The target is dephospho-CoA kinase from Selenomonadales: MMVIIGLTGGIASGKSSVSAVLKECGALVIDADEVARQAVQPQQPAWYKIIGNFGRTVLLEDDQIDRKQLGNIIFHDPVKKLLLEQSTHPYILQLVQERIAQGKNEGYDIIVLDVPLLFEVGWDKMADQIWVVYVSKATQLARLMQRDRLSDLEALVRIGSQMSLEEKKARADLVIDNGDTPECTREQVIQACNRVRNQAGEQQK

The starting binder is a nanobody, with residues numbered sequentially along each chain: QVQLVESGGGLVQAGGSLRLSCAASGSILSANAVGWYRQAPGKQRELVAAITIGGEIYYADSVKGRFTLSRDNAKNTVYLQMNSLKPEDTAVYYCNVRRGDDYWGQGTQVTVSS

Structure prediction before any mutation:
Amino acid sequence: MMVIIGLTGGIASGKSSVSAVLKECGALVIDADEVARQAVQPQQPAWYKIIGNFGRTVLLEDDQIDRKQLGNIIFHDPVKKLLLEQSTHPYILQLVQERIAQGKNEGYDIIVLDVPLLFEVGWDKMADQIWVVYVSKATQLARLMQRDRLSDLEALVRIGSQMSLEEKKARADLVIDNGDTPECTREQVIQACNRVRNQAGEQQK
Amino acid sequence: QVQLVESGGGLVQAGGSLRLSCAASGSILSANAVGWYRQAPGKQRELVAAITIGGEIYYADSVKGRFTLSRDNAKNTVYLQMNSLKPEDTAVYYCNVRRGDDYWGQGTQVTVSS
Repeated sequence: MMVIIGLTGGIASGKSSVSAVLKECGALVIDADEVARQAVQPQQPAWYKIIGNFGRTVLLEDDQIDRKQLGNIIFHDPVKKLLLEQSTHPYILQLVQERIAQGKNEGYDIIVLDVPLLFEVGWDKMADQIWVVYVSKATQLARLMQRDRLSDLEALVRIGSQMSLEEKKARADLVIDNGDTPECTREQVIQACNRVRNQAGEQQK
Repeated sequence: QVQLVESGGGLVQAGGSLRLSCAASGSILSANAVGWYRQAPGKQRELVAAITIGGEIYYADSVKGRFTLSRDNAKNTVYLQMNSLKPEDTAVYYCNVRRGDDYWGQGTQVTVSS
């Protein structure tokens, strides 16, 4: 029995360290940002759609999509924003579903959709369970200030530019607390994986 | 192109007031975190006030109690009411929208004479 886990977190919550432990536990981790980048590589279907709808002026010299230029084009233009989403979203979703199916065929019992904006993009609907990597707002603030060398005011505004971790936590099936040592986080992830595997075995019986 | 337009700057005596406006087309200012920054000659640009997506408003300590940020979603405009102005408030004031990248207006000059 395969279980699909939607993994998310917030700015500076340390989601990548949790996904690394999940890989060590034998889970297939599907990185949504990597899939999105793959979907728009030169000569992919979404790439042709983008060129057809926006012209070749949105390409860099190596035919990669100029993401900054596209961002500027769609910033004030909801019609063009919708057009970009229609050009890309079906192909990104198709690639994610293909990777899930391949992981099932390869015998993975746990597949993780690693999605920073899981709720915001509606991908929580694809998961059997939602896991949130959580730290307090105070910890987010301290880690973001150190990581990006920001004042407290700048860091607060960046935290406030996304759905709050408290809101994400309230919607989670499992909360991984990443506010203590890496060893504590690792132990929680391993125990969570074991619990999922045990529950799958119990339901088969 | 991103088009954020600041207005309302000018020359004012210390103790006076000014109201800055930041206007944009569409719903950009109601849908995103919006900040007011300032840059005095020879200094780095600094954040003075901001409103988050959730509507929380933050102020730099140097302006707290004197400046008030507000947002009019119907006009897609963000305001900065600046009271009790000091010569140290002299700067070019910029509107910023954070939507992945930072988007900036061209700025409006505020000069506070003693």

All structures and binding effects described here come from prediction rather than measurement.

With Tyr58 to Ser, Asp101 to Trp and Tyr103 to Arg in place, the binder is predicted to fall far short of its parent, the starting design. The parent's Tyr58 hydrogen-bonds to target Lys137 and lies against Leu153 and Leu156, while its Tyr103 meets target Phe75 and its Asp101 only grazes target Lys68. The mutant has no reliable pose. Losing two aromatic rings may be responsible, but the replacements cannot be separated.

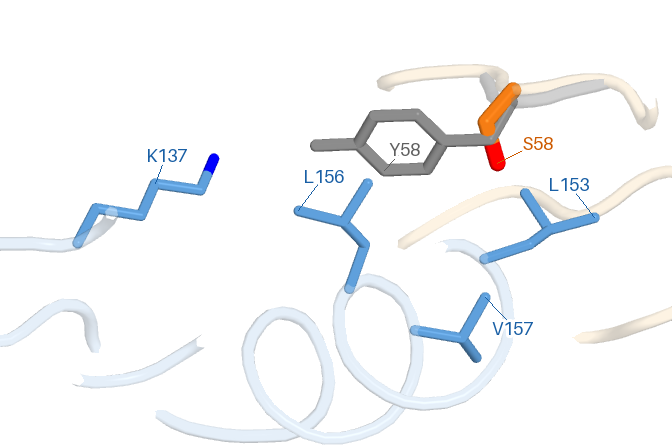
Tyr58 to Ser, overlaid on the parent's pose near target Lys137, Leu153 and Leu156, with the old side chain gray, the new one orange and target residues blue. Each close-up shows one of several predicted models, with close polar atoms joined by dashes; the text counts only contacts that most of the models share.

Computed scoring of Glu56 to Asp places it below the parent. This CDR2 glutamate forms a salt bridge with target Lys137, whereas the mutant cannot be positioned with confidence. Aspartate keeps the charge but is one methylene shorter, which suggests that reach matters.

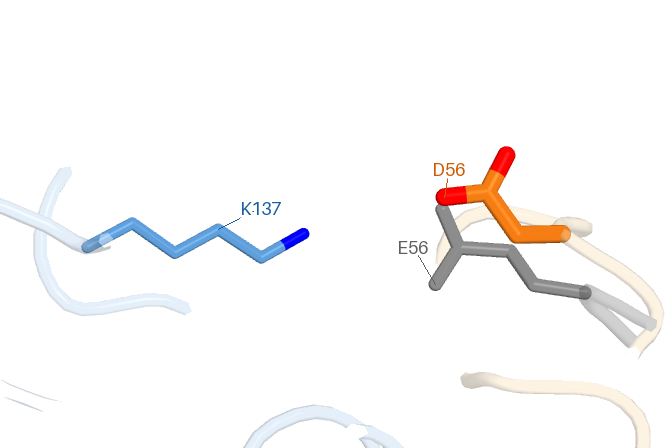
Glu56 to Asp beside target Lys137.

In terms of predicted binding, combining Ile28 to Thr, Gly54 to Phe and Arg99 to Lys is a large step backward. The parent's Ile28 and Arg99 both rest on target Phe75, and the arginine also hydrogen-bonds to its backbone; binder Gly54 scarcely reaches target Gly160. No dependable pose emerges. Weaker packing around Phe75 is one possible cause among several.

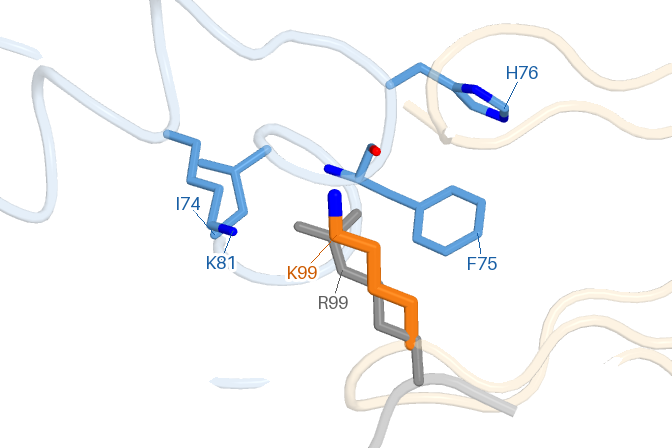
Arg99 to Lys, overlaid on the parent's pose near target Ile74, Phe75, His76 and Lys81.

Tyr58 to His together with Arg99 to Phe is expected to lower affinity sharply. The pair alters the binder's contacts at both ends of the site, around target Lys137 and Phe75. With the mutant's placement uncertain, neither replacement can yet be blamed.

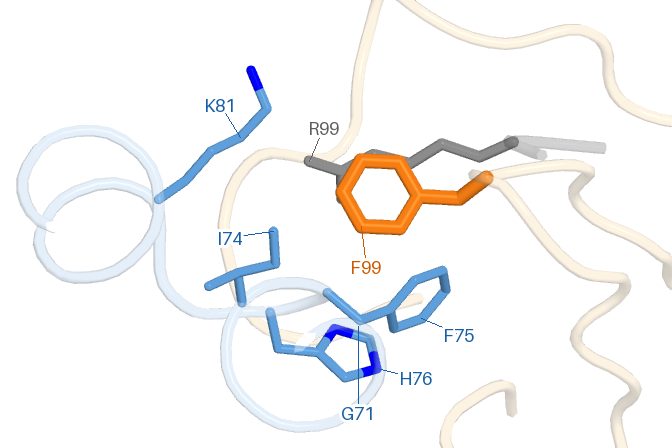
Arg99 to Phe near target Ile74, Phe75 and Lys81.

Per the model, Tyr58 to His alone probably lowers affinity greatly. The pose is again unresolved, and this replacement would suffice to explain the preceding loss. Histidine, smaller and more polar, presumably cannot both cover target Leu153 and Leu156 and reach Lys137 as tyrosine does.

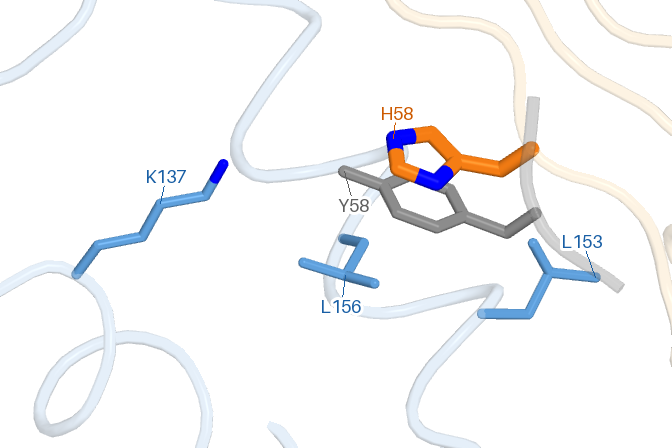
Tyr58 to His near target Lys137, Leu153 and Leu156.

With Thr52 to Ile and Tyr59 to Val in place, the binder appears in the prediction to underperform the parent badly. In CDR2, Thr52 sits against target Gly160, and Tyr59 only brushes target Leu153. A larger side chain might crowd the backbone at Gly160, but without a trustworthy pose the cause stays open.

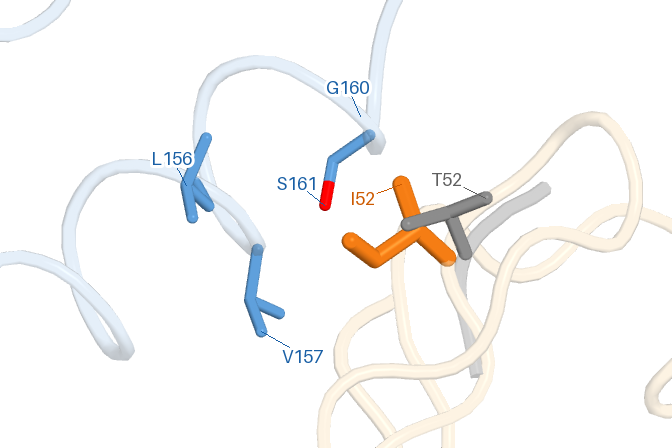
Thr52 to Ile, overlaid on the parent's pose near target Val157, Gly160 and Ser161.

Computed scoring of Ile53 to Leu places it about level with the parent. Both residues make a main-chain hydrogen bond with target Gly160 and touch Ser161. Leucine adds contact with target Gln162, while binder Val2 leaves target Phe75. A bond between backbones may well tolerate either isomer. The starting design remains the parent.

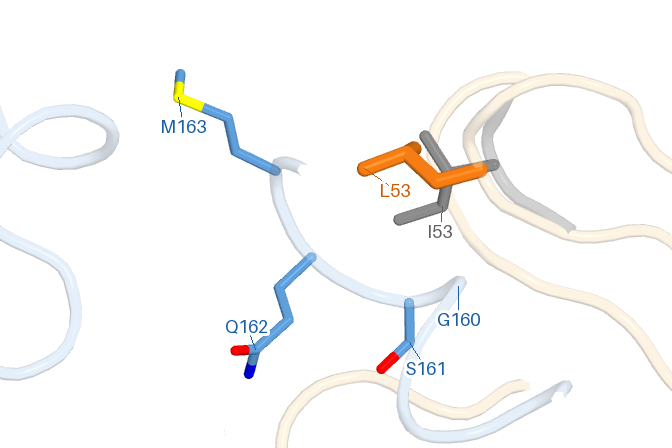
Ile53 to Leu beside target Gly160, Ser161 and Gln162.

In terms of predicted binding, Gly54 to His with Arg99 to Phe is an improvement over the parent. Where glycine offered almost nothing, His54 lies against target Gly160 and Met163 and hydrogen-bonds to the backbone of Gln162. In CDR3, Phe99 gives up the arginine's hydrogen bond but nestles against target Ile74, Phe75 and Lys81, removing a positive charge from beside that lysine. Binder Leu4 also reaches target Phe75. Either replacement could account for the gain, and both pass into the new parent.

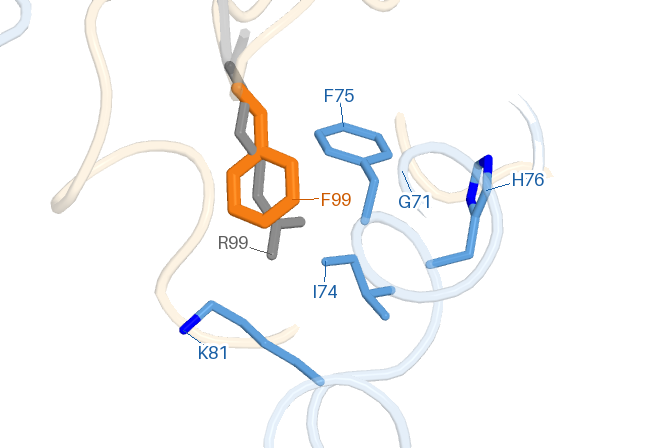
Arg99 to Phe among target Ile74, Phe75 and Lys81.

Phe99 to His in the binder is expected to reduce affinity substantially. Histidine loses the contacts with target Ile74 and Phe75 and barely reaches Lys81, and binder Tyr103 loses a hydrogen bond to the backbone of target Asn72. This patch seems to prefer the larger, nonpolar ring.

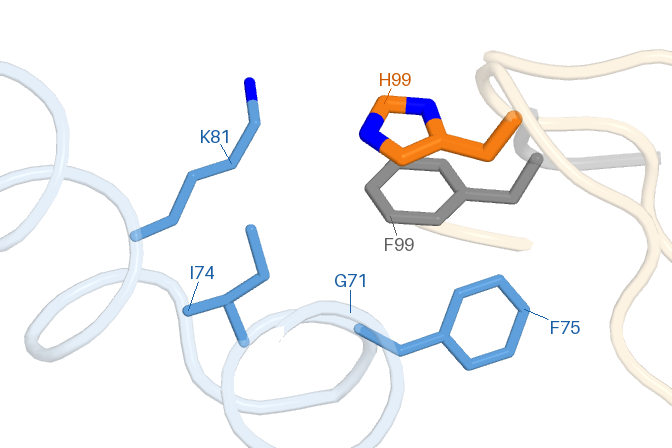
Phe99 to His near target Ile74, Phe75 and Lys81.

Per the model, Tyr103 to Gly probably boosts affinity. The CDR3 tyrosine hydrogen-bonded to the backbone of target Gly71 and Asn72 and leaned on Phe75, whereas glycine makes no stable contact. The pose shifts, however: binder Arg98 leaves the like-charged target Arg158 and hydrogen-bonds to Asn72, while binder Phe99 moves onto target Val157 and Arg158. Binder Asn32 and Ala50 gain contact with target Phe75 and Val157, respectively. The benefit plausibly comes from this rearrangement, and the mutant becomes the parent.

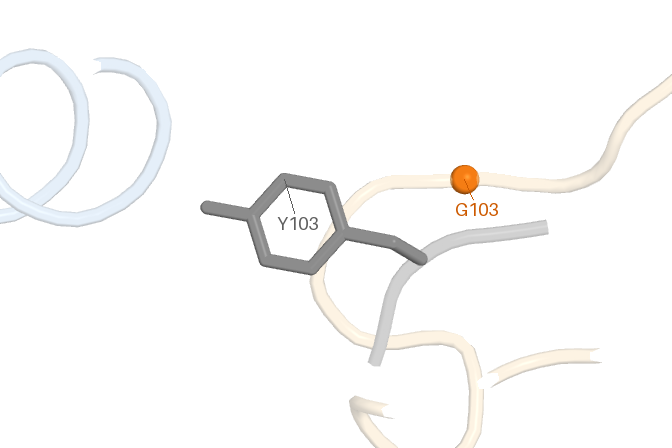
Tyr103 to Gly, with the old binder overlaid on the new pose and no target residue near enough to draw.

With Ala33 to Pro and Gly103 to Tyr in place, the binder is predicted to perform far below the parent. Ala33, in CDR1, touches target Ser161, and the mutant has no credible pose. Restoring tyrosine undoes the previous gain, and proline may add a backbone constraint that suits this combination poorly.

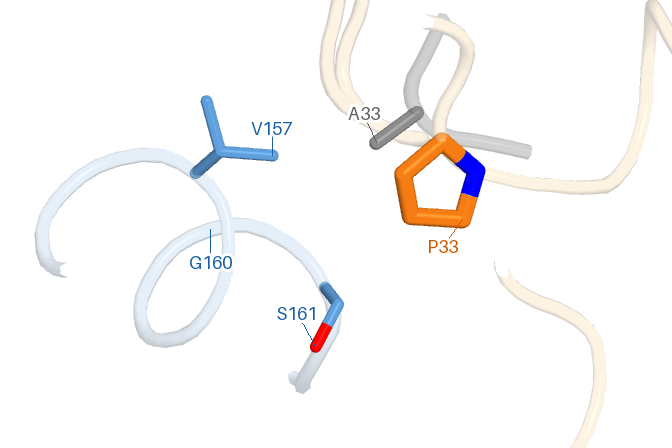
Ala33 to Pro near target Val157, Gly160 and Ser161.

Computed scoring of Ile53 to Val, Tyr58 to Arg and Phe99 to Ile together places them far below the parent. The binder's contacts with target Ser161, Leu156 and Val157 are all at stake, and no firm pose is found. Arg58 would bring a positive charge toward target Lys137, a plausible but unisolated liability.

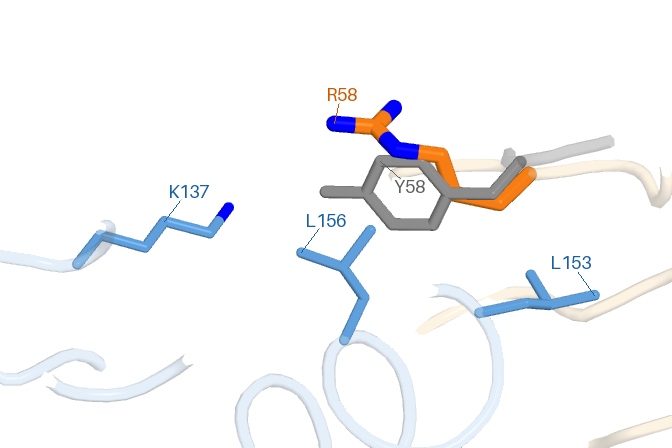
Tyr58 to Arg near target Lys137, Leu153 and Leu156.

In terms of predicted binding, Glu56 to Asp with Gly103 to Tyr is a step backward. Asp56 loses the salt bridge and hardly touches target Lys137, consistent with insufficient reach. Tyr103 regains its hydrogen bonds to target Gly71 and Asn72, but binder Arg98 leaves Asn72 and returns beside target Arg158. Both replacements probably contribute, since each has been unfavorable separately.

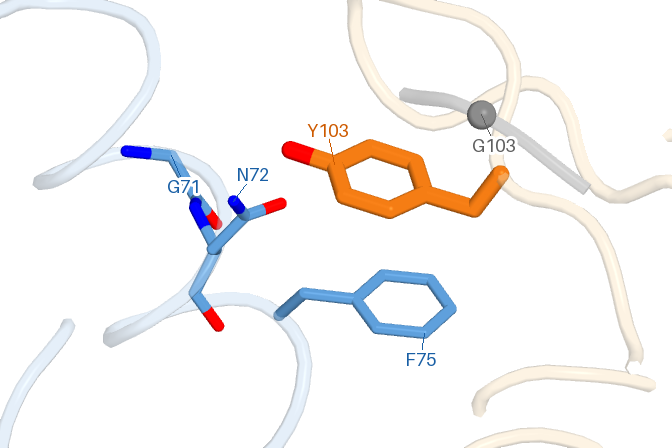
Gly103 to Tyr near target Gly71, Asn72 and Phe75, with the old binder overlaid on the new pose.

Arg98 to Tyr in the binder's CDR3 is expected to lower affinity markedly. Tyrosine stays on target Phe75 but loses the arginine's hydrogen bond to Asn72. Binder Ile28 and Asn32 also part from Phe75, and binder Phe99 from target Arg158. With glycine at 103, the arginine apparently helps hold the shifted arrangement together.

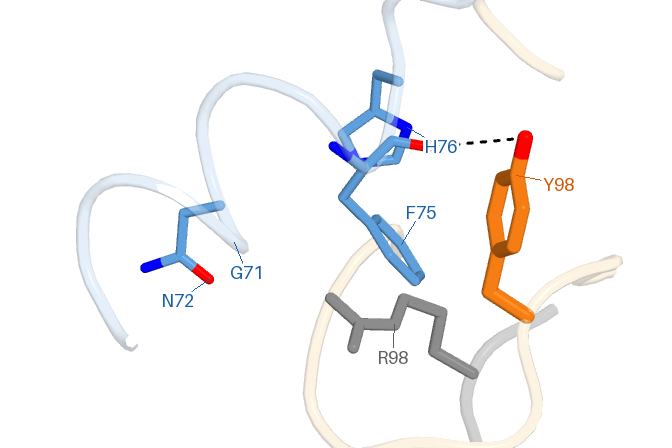
Arg98 to Tyr near target Asn72, Phe75 and His76.

Per the model, combining Ala33 to Pro, Arg98 to Tyr and Gly103 to Tyr probably raises affinity. Tyr98 now lies across target Val157, Arg158 and Ser161, and Pro33 touches Val157 as well as Ser161. Binder Phe99 returns to target Ile74, Phe75 and Lys81, while Tyr103 hydrogen-bonds to the backbone of target Gly71 and rests on Asn72 and Phe75. Tyr98 alone was strongly unfavorable, as was the other pair without it, so the replacements depend on one another. A likely reading is that Tyr103 favors an arrangement with residue 98 facing target Arg158, where a neutral ring fits better than another arginine. All three are carried forward.

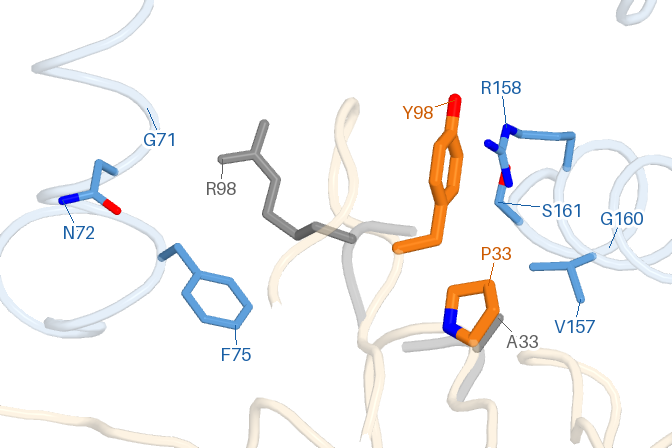
Arg98 to Tyr and Ala33 to Pro, with target Phe75, Val157, Arg158 and Ser161.

With Val97 to Ile and Tyr103 to Trp in place, the binder is predicted to underperform the parent. Both CDR3 positions still touch target Phe75, but tryptophan lacks the tyrosine's hydrogen bond to the Gly71 backbone. That loss or the added bulk could explain the decline.

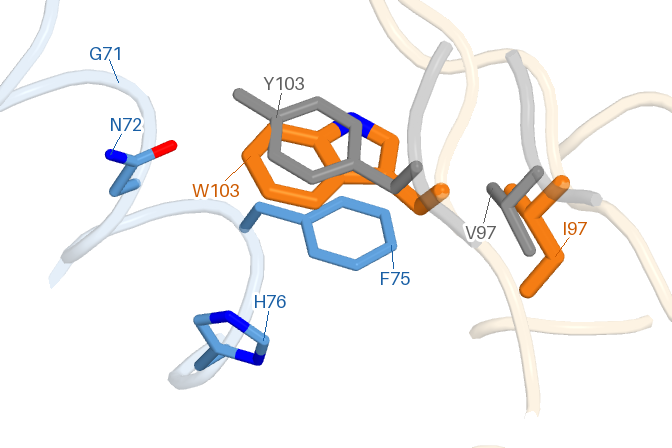
Tyr103 to Trp and Val97 to Ile near target Gly71, Asn72 and Phe75.

The best design therefore carries Pro33, His54, Tyr98 and Phe99, with the original Tyr103 restored. It has a confidently modelled interface and is predicted to bind far better than the starting design: QVQLVESGGGLVQAGGSLRLSCAASGSILSANPVGWYRQAPGKQRELVAAITIHGEIYYADSVKGRFTLSRDNAKNTVYLQMNSLKPEDTAVYYCNVYFGDDYWGQGTQVTVSS

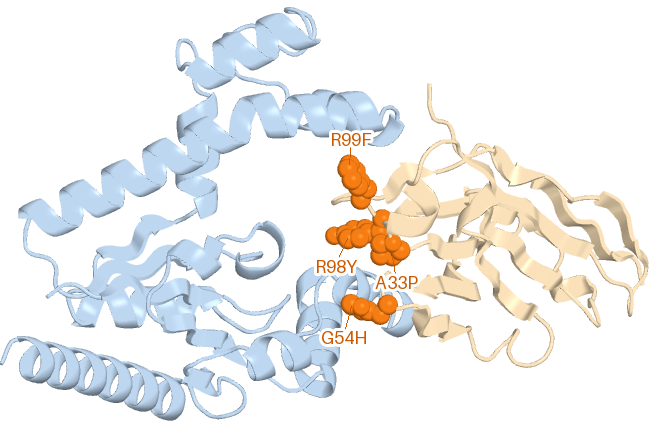
The final complex, with the target pale blue, the binder pale orange and side chains that differ from the start as orange spheres.

The predictions favor a binder that spans two patches of this target. At the first, target Phe75 is surrounded by nonpolar and aromatic side chains from binder Leu4, Ile28, Val97, Phe99 and Tyr103, with phenylalanine clearly preferred to histidine at 99. At the second, binder Pro33 and Tyr98 cover target Val157 and Ser161, and binder Asp102 pairs with target Arg158. Alongside them, CDR2 follows target Gly160 to Met163, with Thr52, isoleucine or leucine at 53, and His54. Target Lys137 is best met by the long acidic side chain of binder Glu56 and the hydroxyl of binder Tyr58, whose ring also covers target Leu156.

The predictions disfavor shortening binder Glu56, replacing Tyr58 or enlarging positions 97 and 103 together, and they suggest keeping positive charge away from target Lys81 and Arg158. Binder positions 33, 98 and 103 are best chosen as a set, since the favored side chain at one depends on the others.